# Mutating a minibinder against alkylmercury lyase

The target is alkylmercury lyase from Actinomycetes.

Target sequence: MNQDTDAGPHVQLLHVPDCPLLGRVRDTLAEALRRTPIQVVRVDEIEGNYPSPSLLIDGIDVITGEPPQQTACCRFDLPTPEQITTALDNATHIRASDPESE

Starting binder: QNAYRVKSAREFLALFKHWAKYNASPVLKDLKELKKASDDEIVDSIAKDFRLLMKNGEGSGRNFEILKEWFEDFAKEYYQ

Predicted structure:
């Protein structure tokens, strides 16, 4: 089983080169992390052909609830702290849903 | 901080260039020429470009509407 980790969820911030919104999304992520006891295992920033910026938790965009498109475009519909904490909660419940019945 | 607002004309210029680049907008060329422009020149040029885009049907969609709202909020405070 390679899906169970006690360290918590993985956050990815996808962006195009020179995206002017990275600072805003970084600040919002930091605020969301301050609001929650959930500890993330890593935060990666990945430059590529993506809607920019896109914030993913365990590979799922916190706004759309879907994996990211692989098309370079701008996004001004930015995540809120509430969307991020909700996505972290969901990821934690998914990780914890593997019961060890006895 | 989920209510982040645009804080400067330079910041807005970067945002509008970002939109224009990924929408193949004809205004991108004008925006690039504002590199050394004053804040007044930037705001006036951007206001003109928004009007042209809306008139010509070359600005639409959710990202454009968000960008327009950010500019309108910024411009209100800029001229106060």
């Amino acid at each position: 089983m390679n899906q169970d980790t006690d360290a918590g969820p993985h956050v990815q911030l996808l962006h195009v080169p020179d995206c002017p919104l990275l600072g805003r999304v970084r600040d919002t992520l930091a605020e969301a992390l301050r609001r929650t006891p959930i500890q993330v295992v890593r935060v990666d920033e990945i430059e590529g052909n993506y809607p920019s910026p896109s914030l993913l938790i365990d590979g799922i965009d916190v706004i759309t609830g879907e994996p990211p498109q692989q098309t370079a475009c701008c996004r001004f519909d930015l995540p809120t702290p509430e969307q991020i904490t909700t996505a972290l909660d969901n990821a934690t419940h998914i990780r914890a849903s593997d019961p060890e019945s006895e | 901080q989920n209510a982040y607002r645009v804080k400067s004309a330079r910041e807005f210029l970067a945002l509008f260039k970002h939109w224009a680049k990924y929408n193949a907008s004809p205004v991108l060329k004008d925006l690039k020429e504002l590199k050394k422009a004053s804040d007044d020149e930037i705001v006036d040029s951007i206001a003109k470009d928004f009007r042209l885009l809306m008139k010509n049907g070359e600005g639409s969609g959710r990202n454009f509407e968000i960008l327009k709202e950010w500019f309108e909020d910024f411009a209100k405070e800029y001229y106060q």

Every structure and binding outcome here is a computational prediction rather than a measurement.

Design 1. What does Y22F/W70F do to the starting binder? Its Tyr22 rests against target Val16, Ala72 and Cys73, and its Trp70 against target Phe76. Result: Predicted affinity decreases. Both phenylalanines keep those partners, so the contacts don't explain the loss. The starting binder remains the parent sequence, which is replaced only when a design beats it.

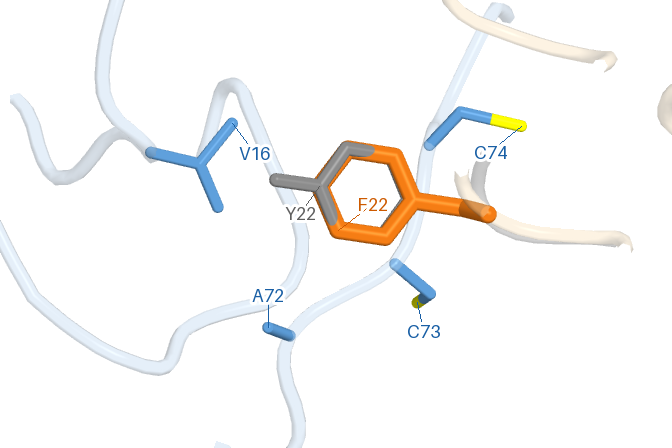
Y22F beside target Val16, Ala72 and Cys73, with the old side chain gray, the new one orange and target residues blue. Only one of the repeated predictions is pictured each time, with dashes for its possible hydrogen bonds; the text goes by what most predictions agree on, which may be fewer bonds.

Design 2. How does Y22T/R62T fare? It replaces the same tyrosine and binder Arg62, which forms a salt bridge with target Asp77. Result: Predicted affinity is much lower. Thr22 touches target Cys73 and hydrogen-bonds to the Cys74 backbone but misses Val16 and Ala72, while Thr62 makes no lasting contact. Either loss could matter.

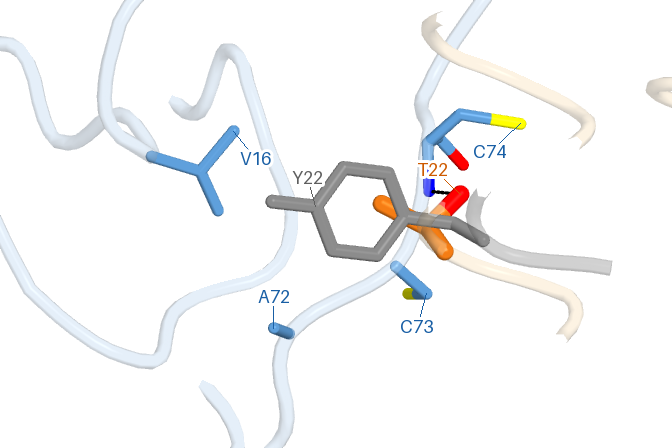
Y22T near target Val16, Ala72, Cys73 and Cys74.

Design 3. What about N2I/Y22D? Binder Asn2 has no regular partner, while Tyr22 lies against target loops. Result: Predicted affinity decreases sharply. Ile2 stays unengaged, and Asp22 contacts target Cys73 and Cys74, hydrogen-bonding to the latter's backbone. A short, charged side chain probably suits this largely nonpolar patch poorly.

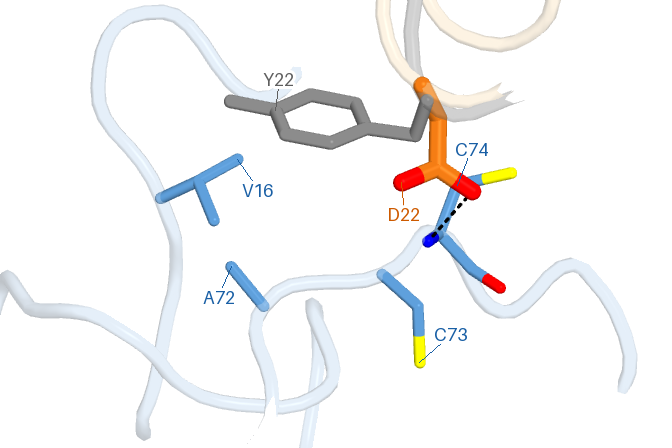
Y22D near target Val16, Ala72, Cys73 and Cys74.

Design 4. What follows from R62K/L67E? In the binder's fourth helix, Arg62 pairs with target Asp77 and Leu67 touches target Phe76. Result: Predicted affinity is far lower, and the binder cannot be placed reliably. Lysine preserves the positive charge, so the likelier cause is glutamate beside a hydrophobic ring.

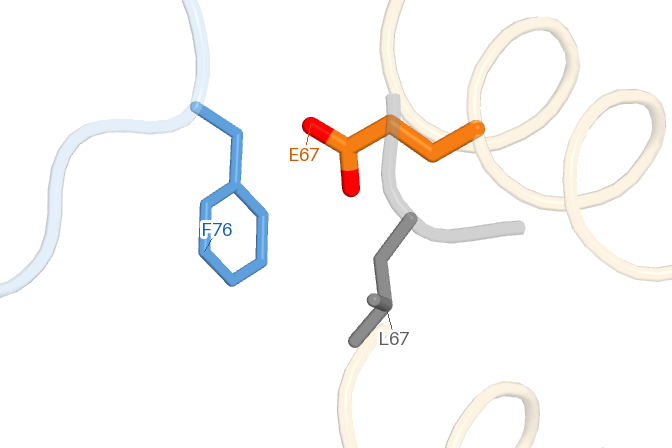
L67E and target Phe76, with the variant overlaid on the parent's pose.

Design 5. How does E11D/L67F compare? Binder Glu11 forms a salt bridge with target Arg24, and Leu67 meets target Phe76. Result: Predicted affinity is about the same. Asp11 loses the bridge, while Phe67 still meets Phe76. The bridge appears dispensable, and position 67 seems to accept a larger hydrophobic group.

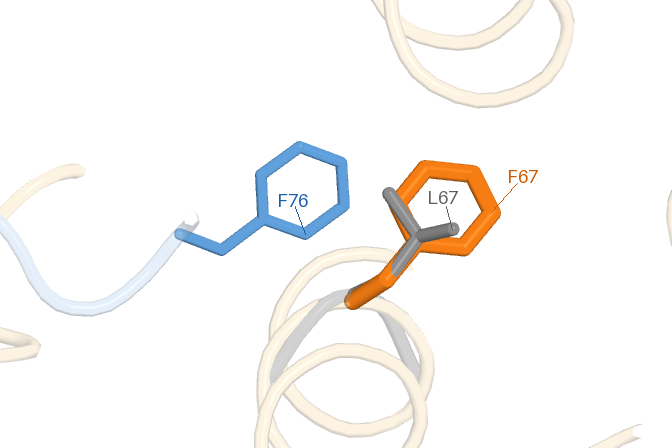
L67F beside target Phe76.

Design 6. What happens with Y4Q/Y22I? Binder Tyr4 leans on target Arg24, and Tyr22 on target Val16, Ala72 and Cys73. Result: There is a large decrease in predicted affinity. Gln4 keeps its partner and adds a hydrogen bond to it, but Ile22 reaches only Cys73 and Cys74. Hydrophobicity without a ring's reach is probably insufficient at position 22.

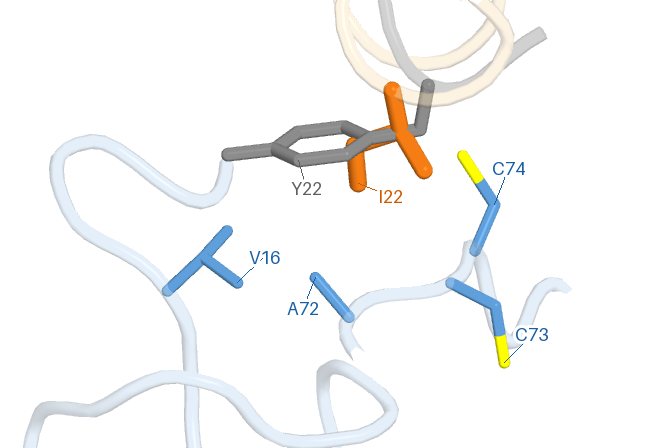
Y22I near target Val16, Ala72, Cys73 and Cys74.

Design 7. What does E11V/H18I do? In the binder's first helix, Glu11 pairs with target Arg24, while His18 touches target Cys19, Pro20, Cys74 and Phe76 and hydrogen-bonds to the Ser52 backbone. Result: Predicted affinity is much lower, with no dependable binding geometry. Since design 5 tolerates losing the salt bridge, removal of the histidine ring is the stronger suspect.

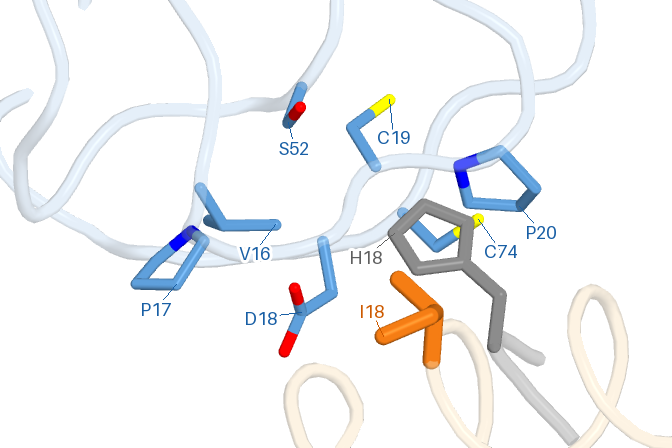
H18I among target Cys19, Pro20, Ser52 and Cys74.

Design 8. And N2S/N63T? Binder Asn2 is unengaged, whereas Asn63 hydrogen-bonds to the target backbone at Cys74 and Phe76. Result: Predicted affinity hardly changes. Ser2 remains free, and Thr63 touches both target residues without those bonds, suggesting that packing can substitute for them. The binder's Glu11 salt bridge also disappears.

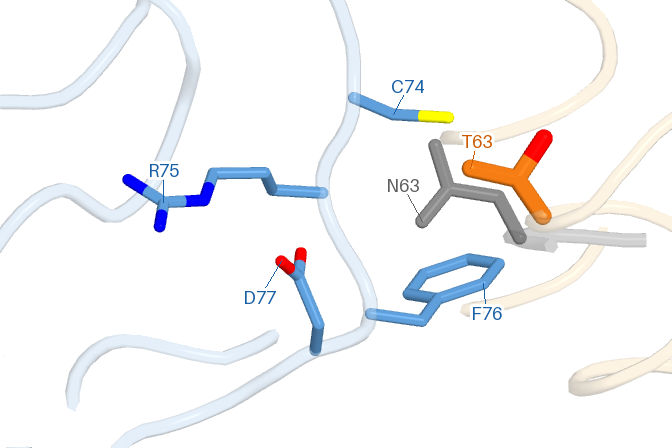
N63T beside target Cys74, Arg75, Phe76 and Asp77.

Design 9. Where does Y4F/N63Q lead? Binder Tyr4, in a loop, contacts target Arg24, and Asn63 holds the target backbone at Cys74 and Phe76. Result: Predicted affinity increases, and this becomes the parent sequence. Phe4 reaches target Leu21 and Leu78 as well as Arg24. Gln63 lies against target Cys74 and Arg75 and hydrogen-bonds to Asp77 and the Phe76 backbone. Both the less polar ring and the longer amide may contribute.

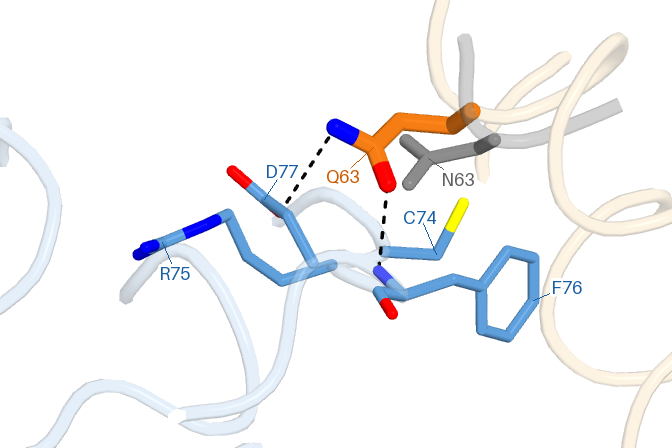
N63Q beside target Cys74, Arg75, Phe76 and Asp77.

Design 10. How does E11S/L67E affect the new parent? Binder Glu11 pairs with target Arg24, and Leu67 sits against target Phe76. Result: Predicted affinity decreases steeply, leaving the binder's placement uncertain. As in design 4, charge beside Phe76 is the likely problem, although neither design tests L67E alone.

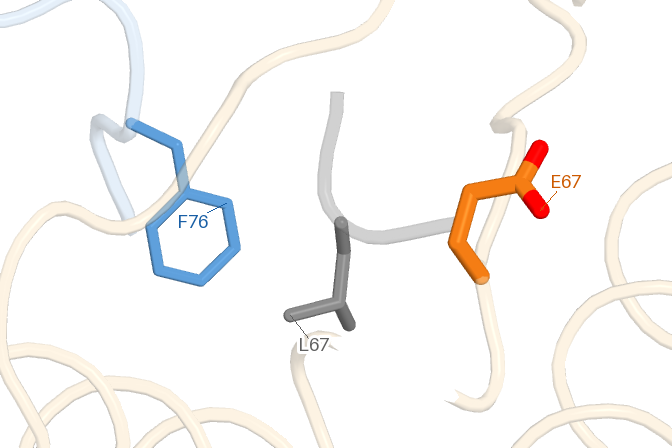
L67E and target Phe76, with the variant superimposed on the parent's pose.

Design 11. What comes of L15Y/H18F? Binder Leu15 touches target Pro20, Leu21 and Phe76, while His18 sits among target Cys19, Pro20, Ser52, Cys74 and Phe76. Result: Predicted affinity is higher, so both mutations join the parent sequence. Tyr15 covers Pro20 and Leu21. Phe18 gives up the Ser52 hydrogen bond but retains histidine's neighbors and adds target Val16 and Leu21. Binder Trp70 also gains target Leu21 and Leu78. Broader nonpolar packing plausibly explains the pair's advantage.

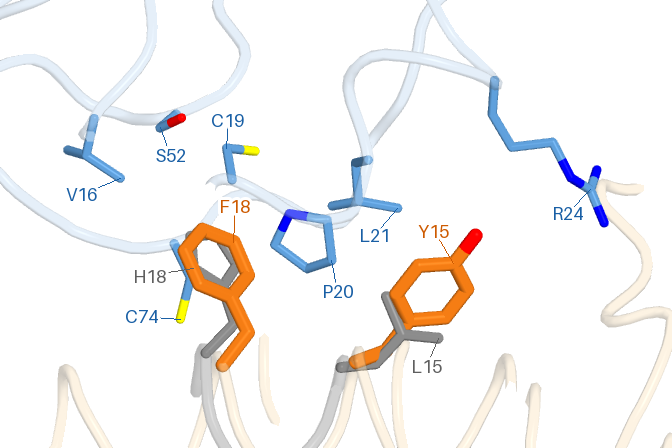
L15Y/H18F among target Val16, Cys19, Pro20, Leu21 and Ser52.

Design 12. What is the effect of F4D/Q63Y? Binder Phe4 now touches target Arg24 and Leu78, and Gln63 hydrogen-bonds to target Phe76 and Asp77. Result: Predicted affinity is far lower, and no trustworthy complex emerges. Aspartate may forfeit nonpolar packing, and tyrosine may be too bulky for glutamine's place.

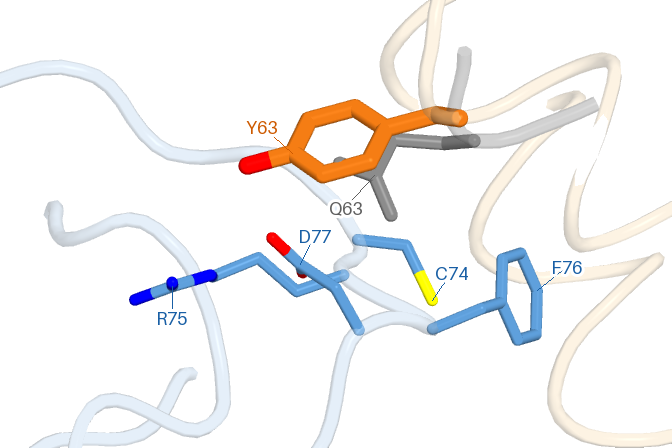
Q63Y beside target Cys74, Arg75, Phe76 and Asp77.

Design 13. What if Y15L/Q63N restores two starting residues? Binder Tyr15 covers target Pro20 and Leu21, and Gln63 spans target Arg75 to Asp77. Result: Predicted affinity decreases. Leu15 keeps both partners, while Asn63 returns to the Cys74 and Phe76 backbone, dropping the Asp77 bond. Binder Phe18 also loses Leu21, so either mutation could be responsible.

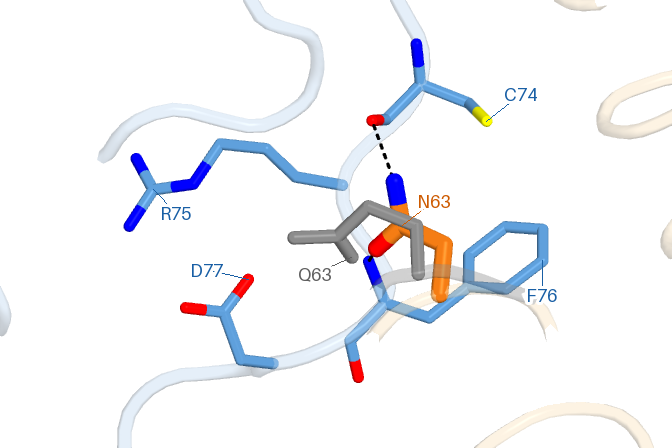
Q63N beside target Cys74, Arg75, Phe76 and Asp77.

Design 14. How about Y22A/I66L? Binder Tyr22 meets target Val16, Ala72 and Cys73, and Ile66 meets target Phe76 and Asp77. Result: Predicted affinity decreases greatly. Leu66 preserves its contacts, but Ala22 only grazes target Cys74, again pointing to the missing ring.

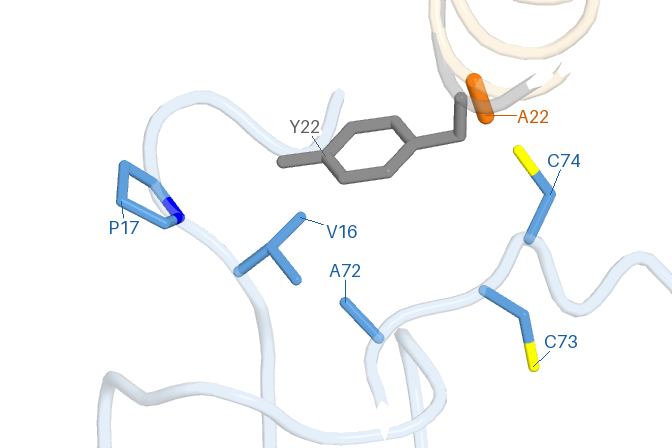
Y22A near target Val16, Ala72, Cys73 and Cys74.

Design 15. What does K7E/W70I bring? Binder Lys7 lies against target Arg24, another positive charge, and Trp70 covers target Leu21, Phe76 and Leu78. Result: Predicted affinity stays roughly level. Glu7 finds no stable partner, and Ile70 just brushes Phe76. Relief of charge repulsion may offset the lost packing, as may new contacts from binder Phe4 to Leu21 and Phe76, and from binder Tyr15 to Arg24.

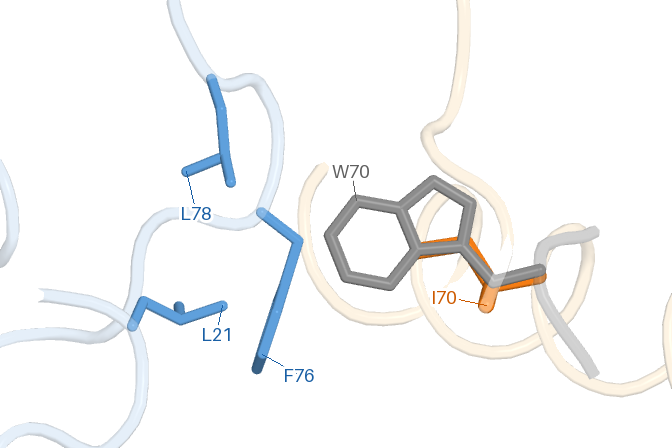
W70I beside target Leu21, Phe76 and Leu78.

Design 16. How does Y15E/F18H turn out? Both binder rings touch target Pro20 and Leu21, with Phe18 extending to target Cys74 and Phe76. Result: Predicted affinity is much lower, and the bound arrangement is unresolved. Histidine is accommodated in earlier parents, so glutamate facing a nonpolar surface probably adds to any cost of reverting position 18.

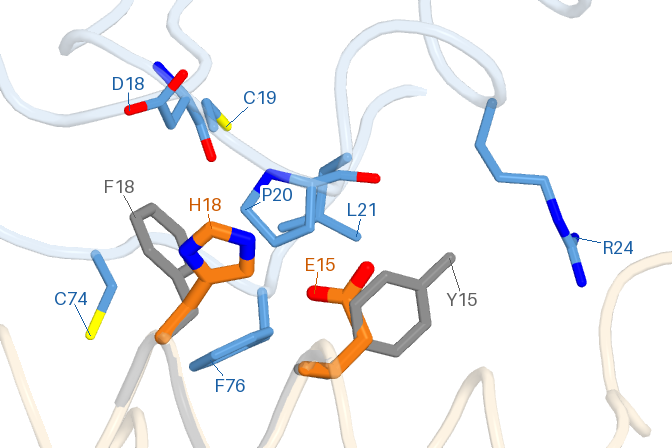
Y15E/F18H overlaid on the parent's pose, near target Pro20, Leu21 and Phe76.

Design 17. What about Y15F/F18Y? This moves a hydroxyl from binder position 15, over target Pro20 and Leu21, to position 18, which touches target Ser52. Result: Predicted affinity is essentially unchanged. Phe15 keeps its partners, and Tyr18 gains hydrogen bonds to the Ser52 backbone and side chain. These may only repay the cost of taking the hydroxyl out of water.

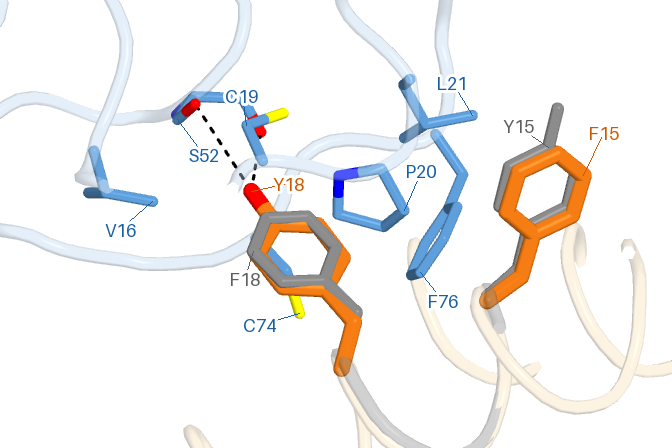
Y15F/F18Y among target Pro20, Leu21, Ser52 and Phe76.

Design 18. How does R5K/Y15F perform? Binder Arg5 hydrogen-bonds through its backbone to target Arg24, and Tyr15 rests on target Pro20 and Leu21. Result: Predicted affinity holds about steady. All these contacts persist, suggesting that neither the arginine side chain nor the tyrosine hydroxyl is essential.

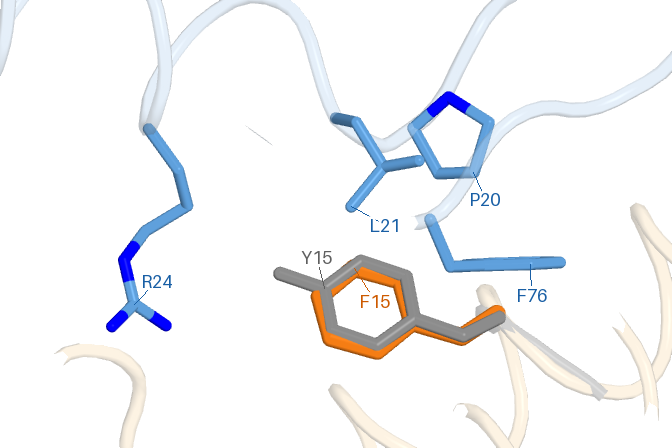
Y15F near target Pro20, Leu21, Arg24 and Phe76.

Design 19. What happens with F4Y/F18W? Binder Phe4 touches target Arg24 and Leu78, while Phe18 nestles between the target segments around Pro20 and Cys74. Result: Predicted affinity is lower. Tyr4 loses Leu78, while Trp18 keeps its neighbors and adds target Asp18, which also engages binder Lys21 and Tyr22. The lost leucine contact or the larger ring's bulk may outweigh those additions.

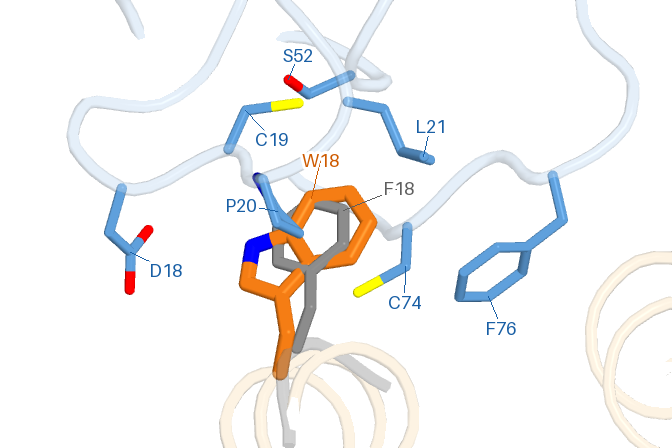
F18W among target Asp18, Pro20, Ser52, Cys74 and Phe76.

The best overall is design 11, which carries Y4F/L15Y/H18F/N63Q. Its interface is modelled with confidence, and its predicted affinity is much higher than the starting binder's.

Final sequence: QNAFRVKSAREFLAYFKFWAKYNASPVLKDLKELKKASDDEIVDSIAKDFRLLMKNGEGSGRQFEILKEWFEDFAKEYYQ

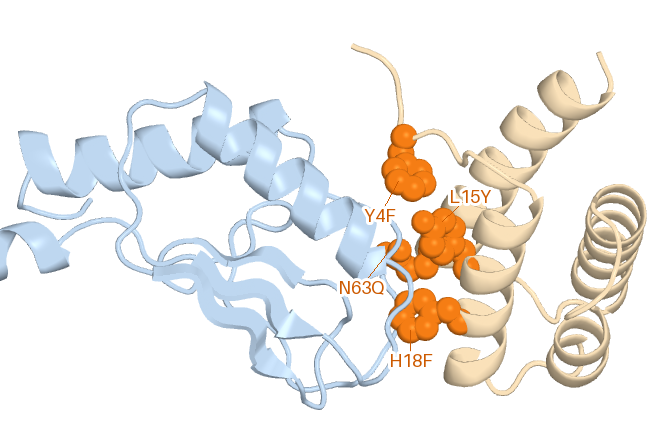
The final complex, with the target pale blue, the binder pale orange and side chains that differ from the start as orange spheres.

For this target, the predictions favor aromatic rings along the binder's first helix. Tyrosine or phenylalanine at position 15 covers target Pro20 and Leu21, and either ring appears to fit at 18, between target Val16, Pro20, Ser52 and Phe76. Binder Tyr22 reaches target Val16, Ala72 and Cys73. Every design replacing it has lower predicted affinity, though each carries a second mutation.

Target Phe76 appears to want hydrophobic neighbors, supplied by binder Trp19, Ile66, Leu67 and Trp70, with some latitude at 67 and 70. Nearby, the favored design sets binder Gln63 and Arg62 against target Asp77, and binder Phe4 against target Arg24 and Leu78. The salt bridge from binder Glu11 seems optional.

Because mutations come in pairs, individual preferences remain inferences. Still, the predictions argue against acidic residues at binder positions 4, 15, 22 and 67, against removing the rings at 18 and 22, and against assuming that an extra hydrogen bond will pay for lost packing.